Side-chain choices for a minibinder against a coral sulfotransferase domain

This site mixes hydrocarbon side chains on helices and strands with polar and charged groups on nearby loops. A binder has to fit both kinds of surface while paying for the water it strips from any polar group. The target is a sulfotransferase domain-containing protein from Scleractinia, the stony corals, and the binder is a 65-residue minibinder that meets it mainly through helices 2 and 4.

Target sequence: MIINFQTRHNDVFVVTYPKSGTTWISEILWQVYNNGAESTKMIFDRVSFLERDRADVTTLPSPRLLHSHLTHDVIPQGEGDDERCKYIYIARNPKDLAVSFYEFMKEHGSLAGYNGPWEFFARLFATGKGEFYFCMNVSYGHWSDHVLGWWRHRDDPNVLFLKYEDLIKVRL

Starting binder: MTLKERFDSLSDDDKEDARNVHPKMMKLIKKDPEFKAIKSPEGKQQVEDIIMDLKIIIRKFVFHN

This is the structural model for those sequences.
């Protein structure tokens, strides 16, 4: 289903491994296009989360601002070099990410209980270890494979690769 | 490089954006749950300090082709 998603040349994706803690980067992208406008909508209703909202995304007017957790080899891409949409990939320190993910799973995810956005997140990760987990693991996989897949394409003109630590290390 | 030096080096369009758009954007970002979840006041300040540069980087990337 996502593999058959039709991109448009002016689509812009913000791409992260799950739990990277970078949702405010999607806010920055939205403001680049909206010049200080105010909104009461949640960020993923303004920068649409592809895996959650794929049917709704097909009806949005261009340019579409999108968020995804897909790997480079799975994320929808256009045909031809001149028609490729743009990807902003944000990498975060794997130690910080692993701690966040583990703590989240301890508190909410390893048991049957679900609260709010966790259900969407859990379906993409945890149900993949059941009936479809091999296919779902290809979509997200281990952090190192996810980041390295995008890193190999960091020099592509339609990819902006950012390291979260580079953004904040100037303080020290 | 100081914040003043960074501002002074901006194009006229980027200066106008920093004056008129950046404060409104910061107000929205400060309400974001992930920004609020940053535990360290120093970490919050670090994010605030680089937001202008990051917006310029993203703006150039998305509009440069």
């Amino acid at each position: 289903m996502i593999i058959n998603f039709q991109t448009r040349h002016n689509d812009v994706f913000v791409v992260t491994y799950p739990k990277s803690g970078t949702t405010w980067i999607s806010e920055i992208l939205w403001q680049v296009y909206n010049n200080g406008a105010e909104s009461t909508k949640m960020i993923f209703d303004r920068v649409s989360f592809l895996e959650r909202d794929r049917a709704d995304v097909t009806t949005l007017p261009s340019p579409r601002l999108l968020h995804s957790h897909l790997t480079h080899d799975v994320i929808p891409q256009g045909e031809g070099d001149d028609e490729r949409c743009k990807y902003i990939y944000i990498a975060r320190n794997p130690k910080d990410l692993a701690v966040s993910f583990y703590e989240f799973m301890k508190e909410h995810g390893s048991l049957a209980g679900y609260n709010g956005p966790w259900e969407f997140f859990a379906r993409l990760f945890a149900t993949g270890k059941g009936e479809f987990y091999f296919c779902m693991n290809v979509s997200y996989g281990h952090w190192s494979d996810h980041v390295l897949g995008w890193w190999r394409h960091r020099d592509d003109p339609n990819v902006l690769f950012l390291k979260y630590e580079d953004l904040i290390k100037v303080r020290l | 490089m100081t914040l003043k030096e960074r501002f002074d080096s901006l194009s006229d369009d980027d200066k106008e954006d920093a004056r008129n758009v950046h404060p409104k954007m910061m107000k929205l970002i400060k309400k974001d749950p992930e920004f609020k979840a940053i535990k360290s006041p120093e970490g919050k300040q670090q994010v605030e300090d680089i937001i202008m540069d990051l917006k310029i980087i993203i703006r150039k990337f998305v509009f440069h082709n």

Every effect reported here rests on a model's assessment of a predicted interface, so structures and outcomes alike are computed, not measured. Each round makes one replacement in the current lead, the best design so far, and is judged against it. Target residues are always marked as such; all others are the binder's.

Round 1. Is predicted binding to the target diminished in the I50->Y variant?

Prediction: Yes, diminished. On helix 4, I50 rests against target L167 and I168. With tyrosine the model finds no reliable arrangement, so the contacts cannot explain the loss, though the larger ring may fit poorly. I50 stays.

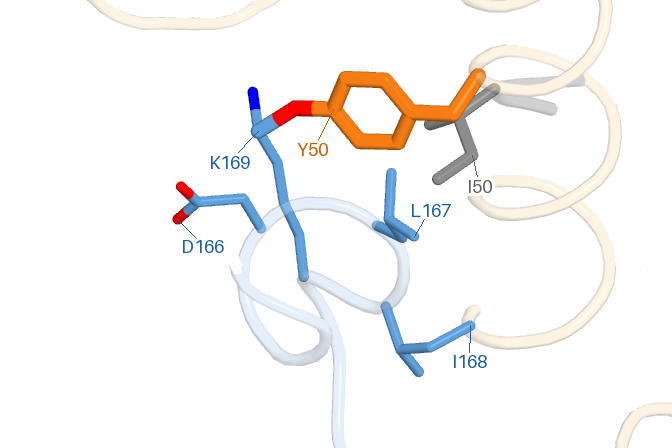
I50->Y beside target L167 and I168, with the old side chain gray, the new one orange and target residues blue. Throughout, dashed lines are the polar contacts of just the one model drawn; the text follows the consensus of the predictions, so the two can differ.

Round 2. Does the binder bind the target better with F61->P?

Prediction: No, far worse in the model. F61, on helix 4, lies across target K86, Y87, I88, N158, V159 and L160. The variant cannot be placed with confidence. Proline removes the ring and a backbone hydrogen-bond donor, probably harming both packing and helix. F61 stays.

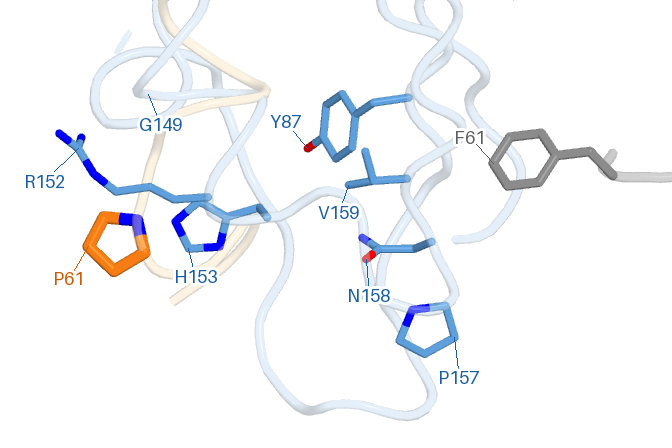
F61->P, overlaid on the earlier pose, near target Y87, N158 and V159.

Round 3. Up, down or flat: how does K55->I affect modelled binding?

Prediction: Up. K55, on helix 4, presses against target I28 and V32, whereas isoleucine only grazes them. The binder shifts: V21 reaches target Q31 and K24 forms a salt bridge with target E38, while Q46 leaves target R171 and I51 leaves target I28. Removing a charge beside nonpolar residues may allow a better seating. I55 joins the current lead.

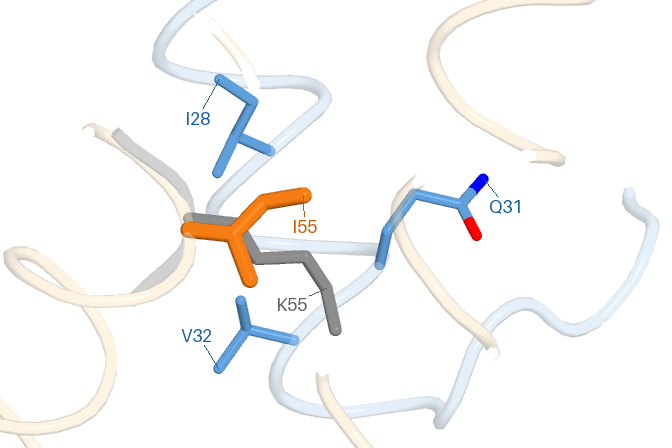
K55->I with target I28, Q31 and V32.

Round 4. In which direction does D32->R shift predicted affinity?

Prediction: Neither; affinity is likely about unchanged. The loop residue D32 touches target W24 and hydrogen-bonds to it, while arginine scarcely reaches it. That bond appears to contribute little. D32 stays.

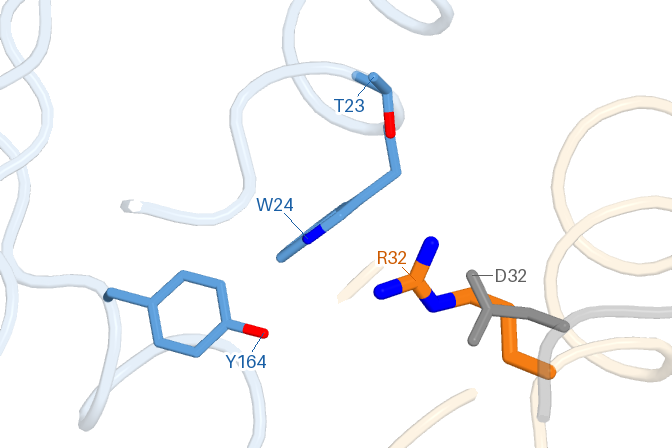
D32->R with target T23, W24 and Y164.

Round 5. Might the D53->L variant be expected to bind more poorly?

Prediction: No; it should bind better. Neither side chain holds a lasting contact with the target, so contacts do not explain the gain. Leucine favors helices more than aspartate does and may steady helix 4. L53 is carried forward.

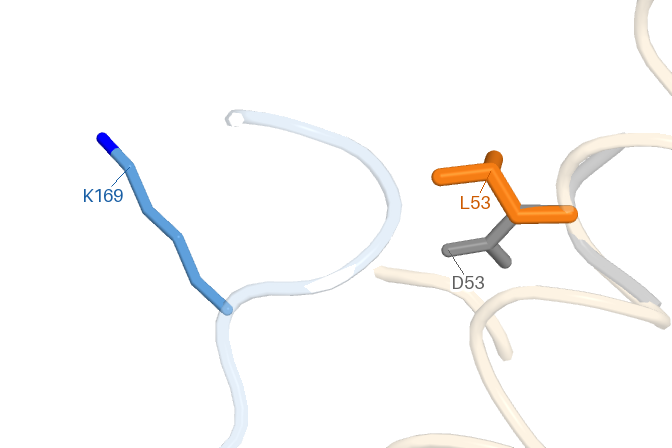
D53->L with target K169.

Round 6. What is the impact of K24->M on binding strength?

Prediction: Computed binding strength increases. On helix 2, K24 touches target G36 and pairs with target E38. Methionine lies against target Q31, G36 and E38, while K27 takes over the salt bridge. M25 gains contact with target W24, although N20 loses its hydrogen bond to target N35. Broader packing with the charge pair preserved may explain the gain. M24 is carried forward.

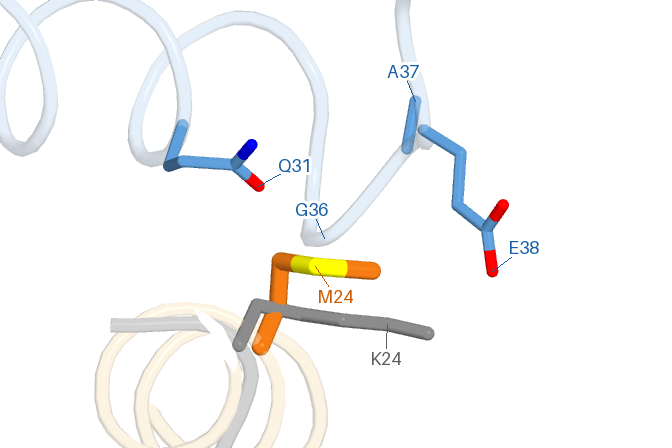
K24->M with target Q31, G36 and E38.

Round 7. Is predicted binding diminished in the D32->T variant?

Prediction: No, it is essentially undiminished. Threonine gives up the loop's hydrogen bond and contact with target W24, and M25 and L28 also leave that ring. As in round 4, these contacts seem dispensable. The current lead keeps D32.

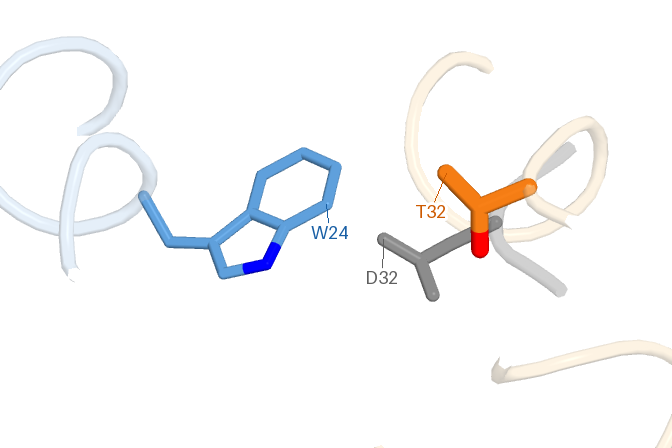
D32->T with target W24.

Round 8. Does the model have the binder binding better with F63->Y?

Prediction: No, worse. F63, near the end of helix 4, sits against target V32 and Y33. Tyrosine keeps the contact with target V32 and hydrogen-bonds to its backbone, but loses target Y33, while M25 and L28 leave target W24. The new bond apparently does not repay the altered packing. F63 stays.

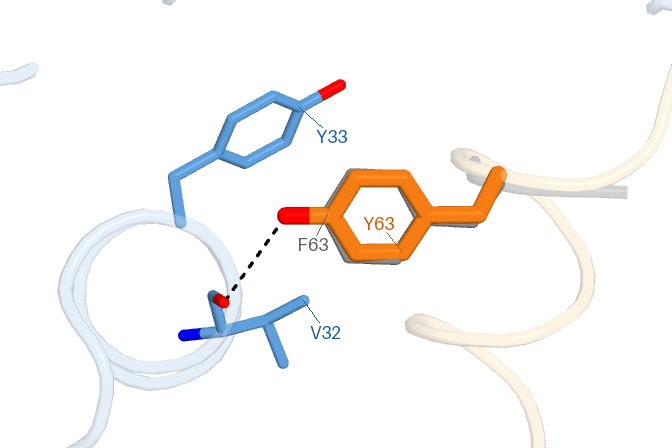
F63->Y with target V32 and Y33.

Round 9. Up, down or flat: how does I57->M affect computed binding?

Prediction: Flat. I57, on helix 4, leans on target L160, whereas methionine brushes target L160 and L162. A lighter but wider nonpolar contact may be an even trade. I57 stays.

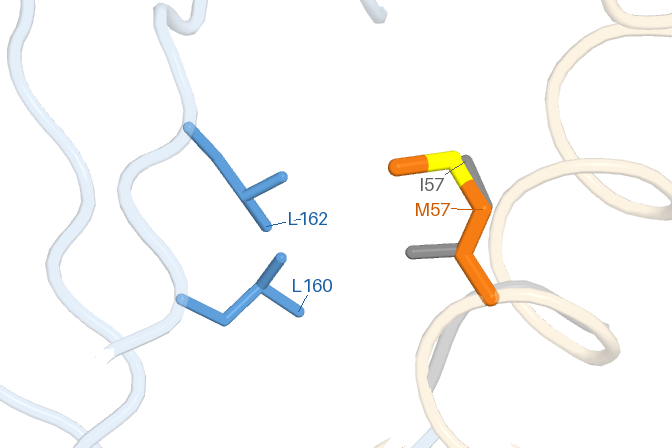
I57->M with target L160 and L162.

Round 10. Which way does I55->T move predicted affinity?

Prediction: Downward; affinity likely drops sharply. Both side chains only skim target I28 and V32. M25 and L28 lose target W24, but that was harmless in round 7, so contacts explain little. Since isoleucine outranks both lysine and threonine, this position seems to prefer nonpolar character. I55 stays.

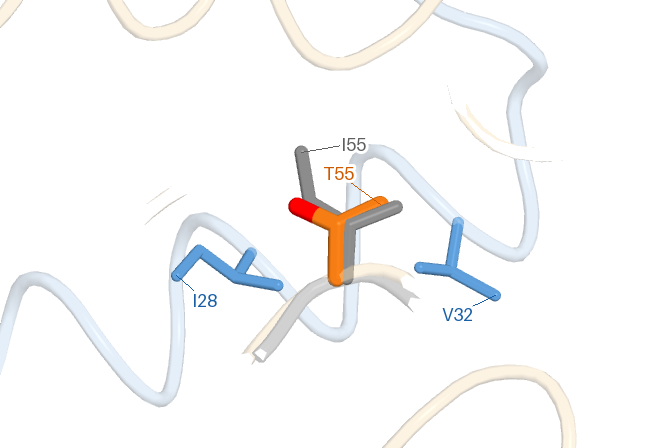
I55->T with target I28 and V32.

Round 11. Might the I58->E variant be expected to bind more poorly?

Prediction: Yes, much poorer binding is expected. I58, on helix 4, nestles among target I28, L29 and I88. Glutamate yields no trustworthy placement, plausibly because burying a carboxylate among hydrocarbons is costly. I58 stays.

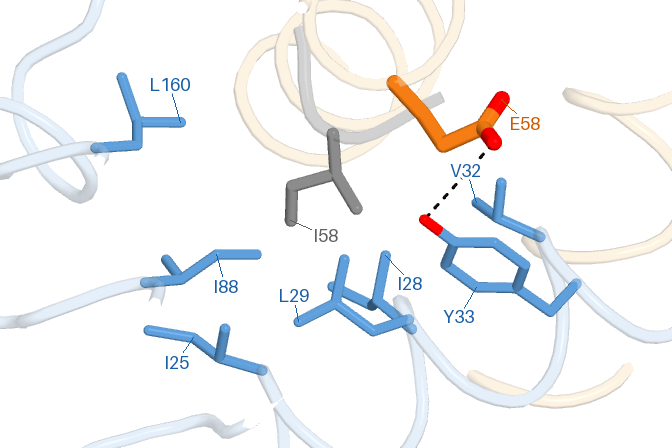
I58->E with target I28, L29 and I88.

Round 12. What does F61->R do to binding strength?

Prediction: Modelled binding strength decreases. Of the broad patch under the ring, arginine retains only target L160, and a new contact between L53 and target V170 does not compensate. Together with the proline result, this suggests that the aromatic ring itself matters. F61 stays.

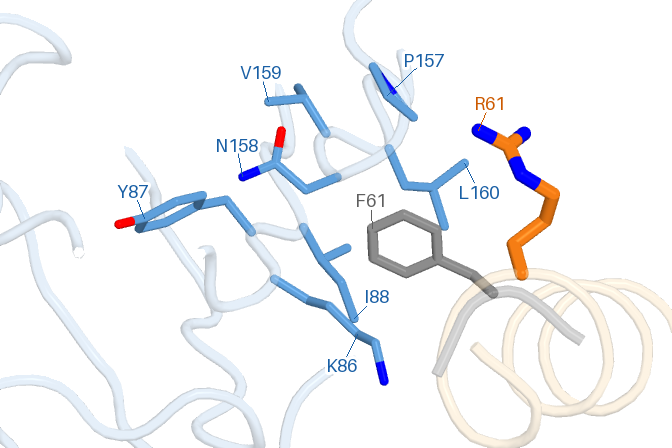
F61->R with target K86, Y87, I88 and L160.

Round 13. Does K27->R diminish predicted binding?

Prediction: No, it remains about level. K27, on helix 2, forms a salt bridge with target E38, which arginine only just touches. Either the bridge is worth little or a nearby positive charge suffices. K27 stays.

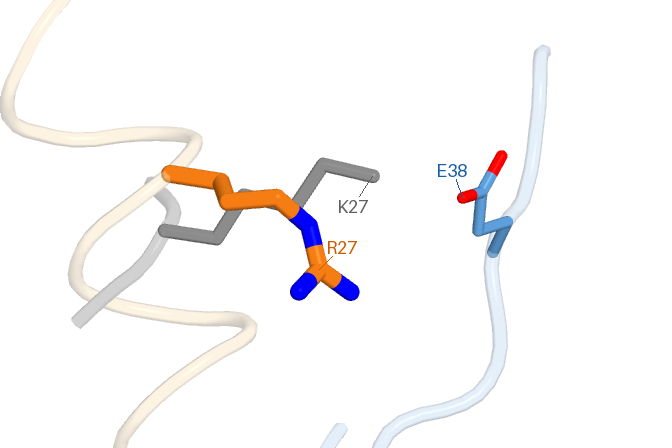
K27->R with target E38.

Round 14. Is the binder expected to bind better with V21->T?

Prediction: No, far worse. V21, on helix 2, fits against target Q31 and N35; threonine keeps only the former. N20 also loses target N35, and I51 takes the place of M25 and L28 in touching target W24. Threonine has nearly valine's shape, so its hydroxyl is the likely cause. V21 stays.

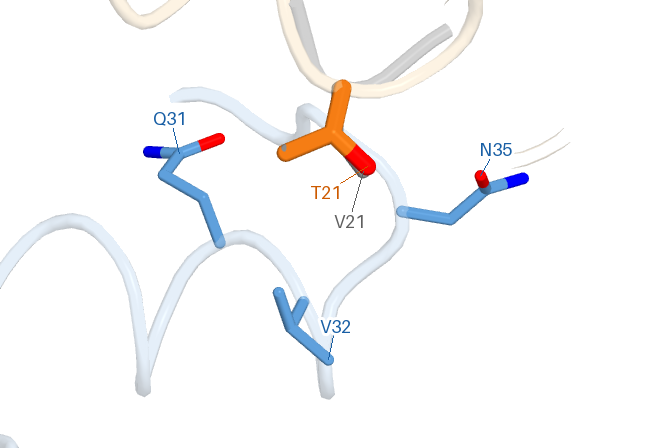
V21->T, with the old binder overlaid on the new pose, near target Q31, V32 and N35.

Round 15. Up, down or flat: how does D17->N affect modelled binding?

Prediction: Up. D17, on helix 2, has no persistent target contact. Asparagine hydrogen-bonds to the backbone of target V32 and to target N35, and N20 regains its bond to target N35. The amide can donate hydrogen bonds where a carboxylate cannot, which probably accounts for the gain. N17 joins the current lead.

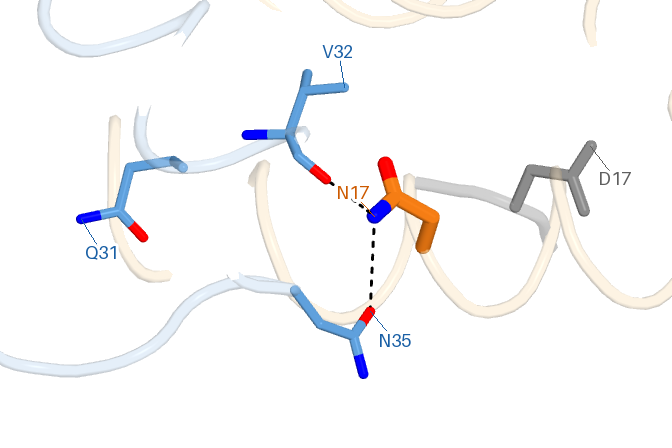
D17->N with target Q31, V32 and N35.

Round 16. In which direction does V21->N shift predicted affinity?

Prediction: Downward; affinity likely drops steeply. Asparagine trades valine's packing against target Q31 and N35 for a hydrogen bond to the backbone of target Q31. The bonds from N17 to target V32 and N35, and from N20 to target N35, all disappear. As with threonine, a polar group here seems to unsettle its neighbors. V21 stays.

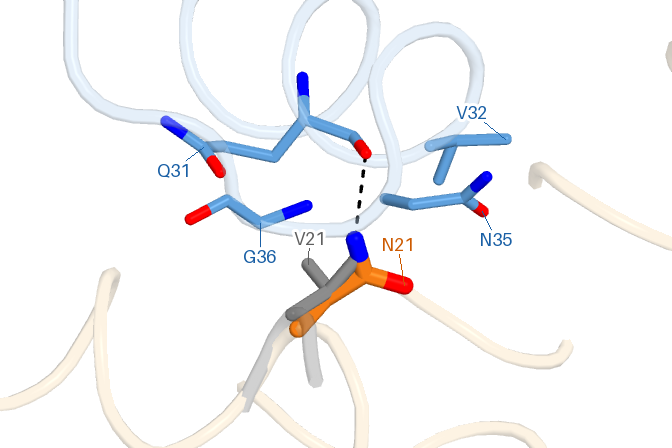
V21->N with target Q31, N35 and G36.

The best design overall combines D17->N, K24->M, D53->L and K55->I. It ranks far above the start, and its interface is predicted with confidence.

Final binder: MTLKERFDSLSDDDKENARNVHPMMMKLIKKDPEFKAIKSPEGKQQVEDIIMLLIIIIRKFVFHN

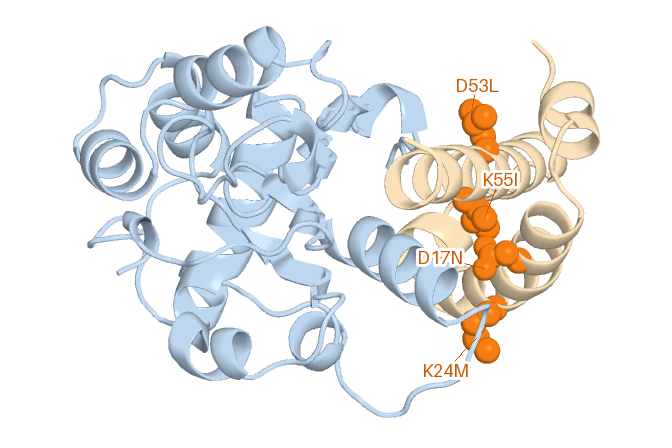
The whole final complex, with the target pale blue, the binder pale orange and side chains that differ from the start as orange spheres.

On helix 4, the predictions favor a largely nonpolar face: isoleucine at 58 among target I28, L29 and I88, isoleucine at 50 against target L167 and I168, phenylalanine at 61 across the strands, and phenylalanine at 63 on target V32 and Y33. L54, R59 and V62 also make contact but are untested. Nonpolar residues are favored at 53 and 55 despite little direct contact.

On helix 2, they favor valine at 21 and methionine at 24, with amides at 17 and 20 hydrogen-bonding to target N35. Across the binder, positions 27, 32 and 57 tolerate the replacements tried. The predictions argue against polar groups at 21 and 55, charge at 58 and 61, proline at 61, and tyrosine at 50 or 63.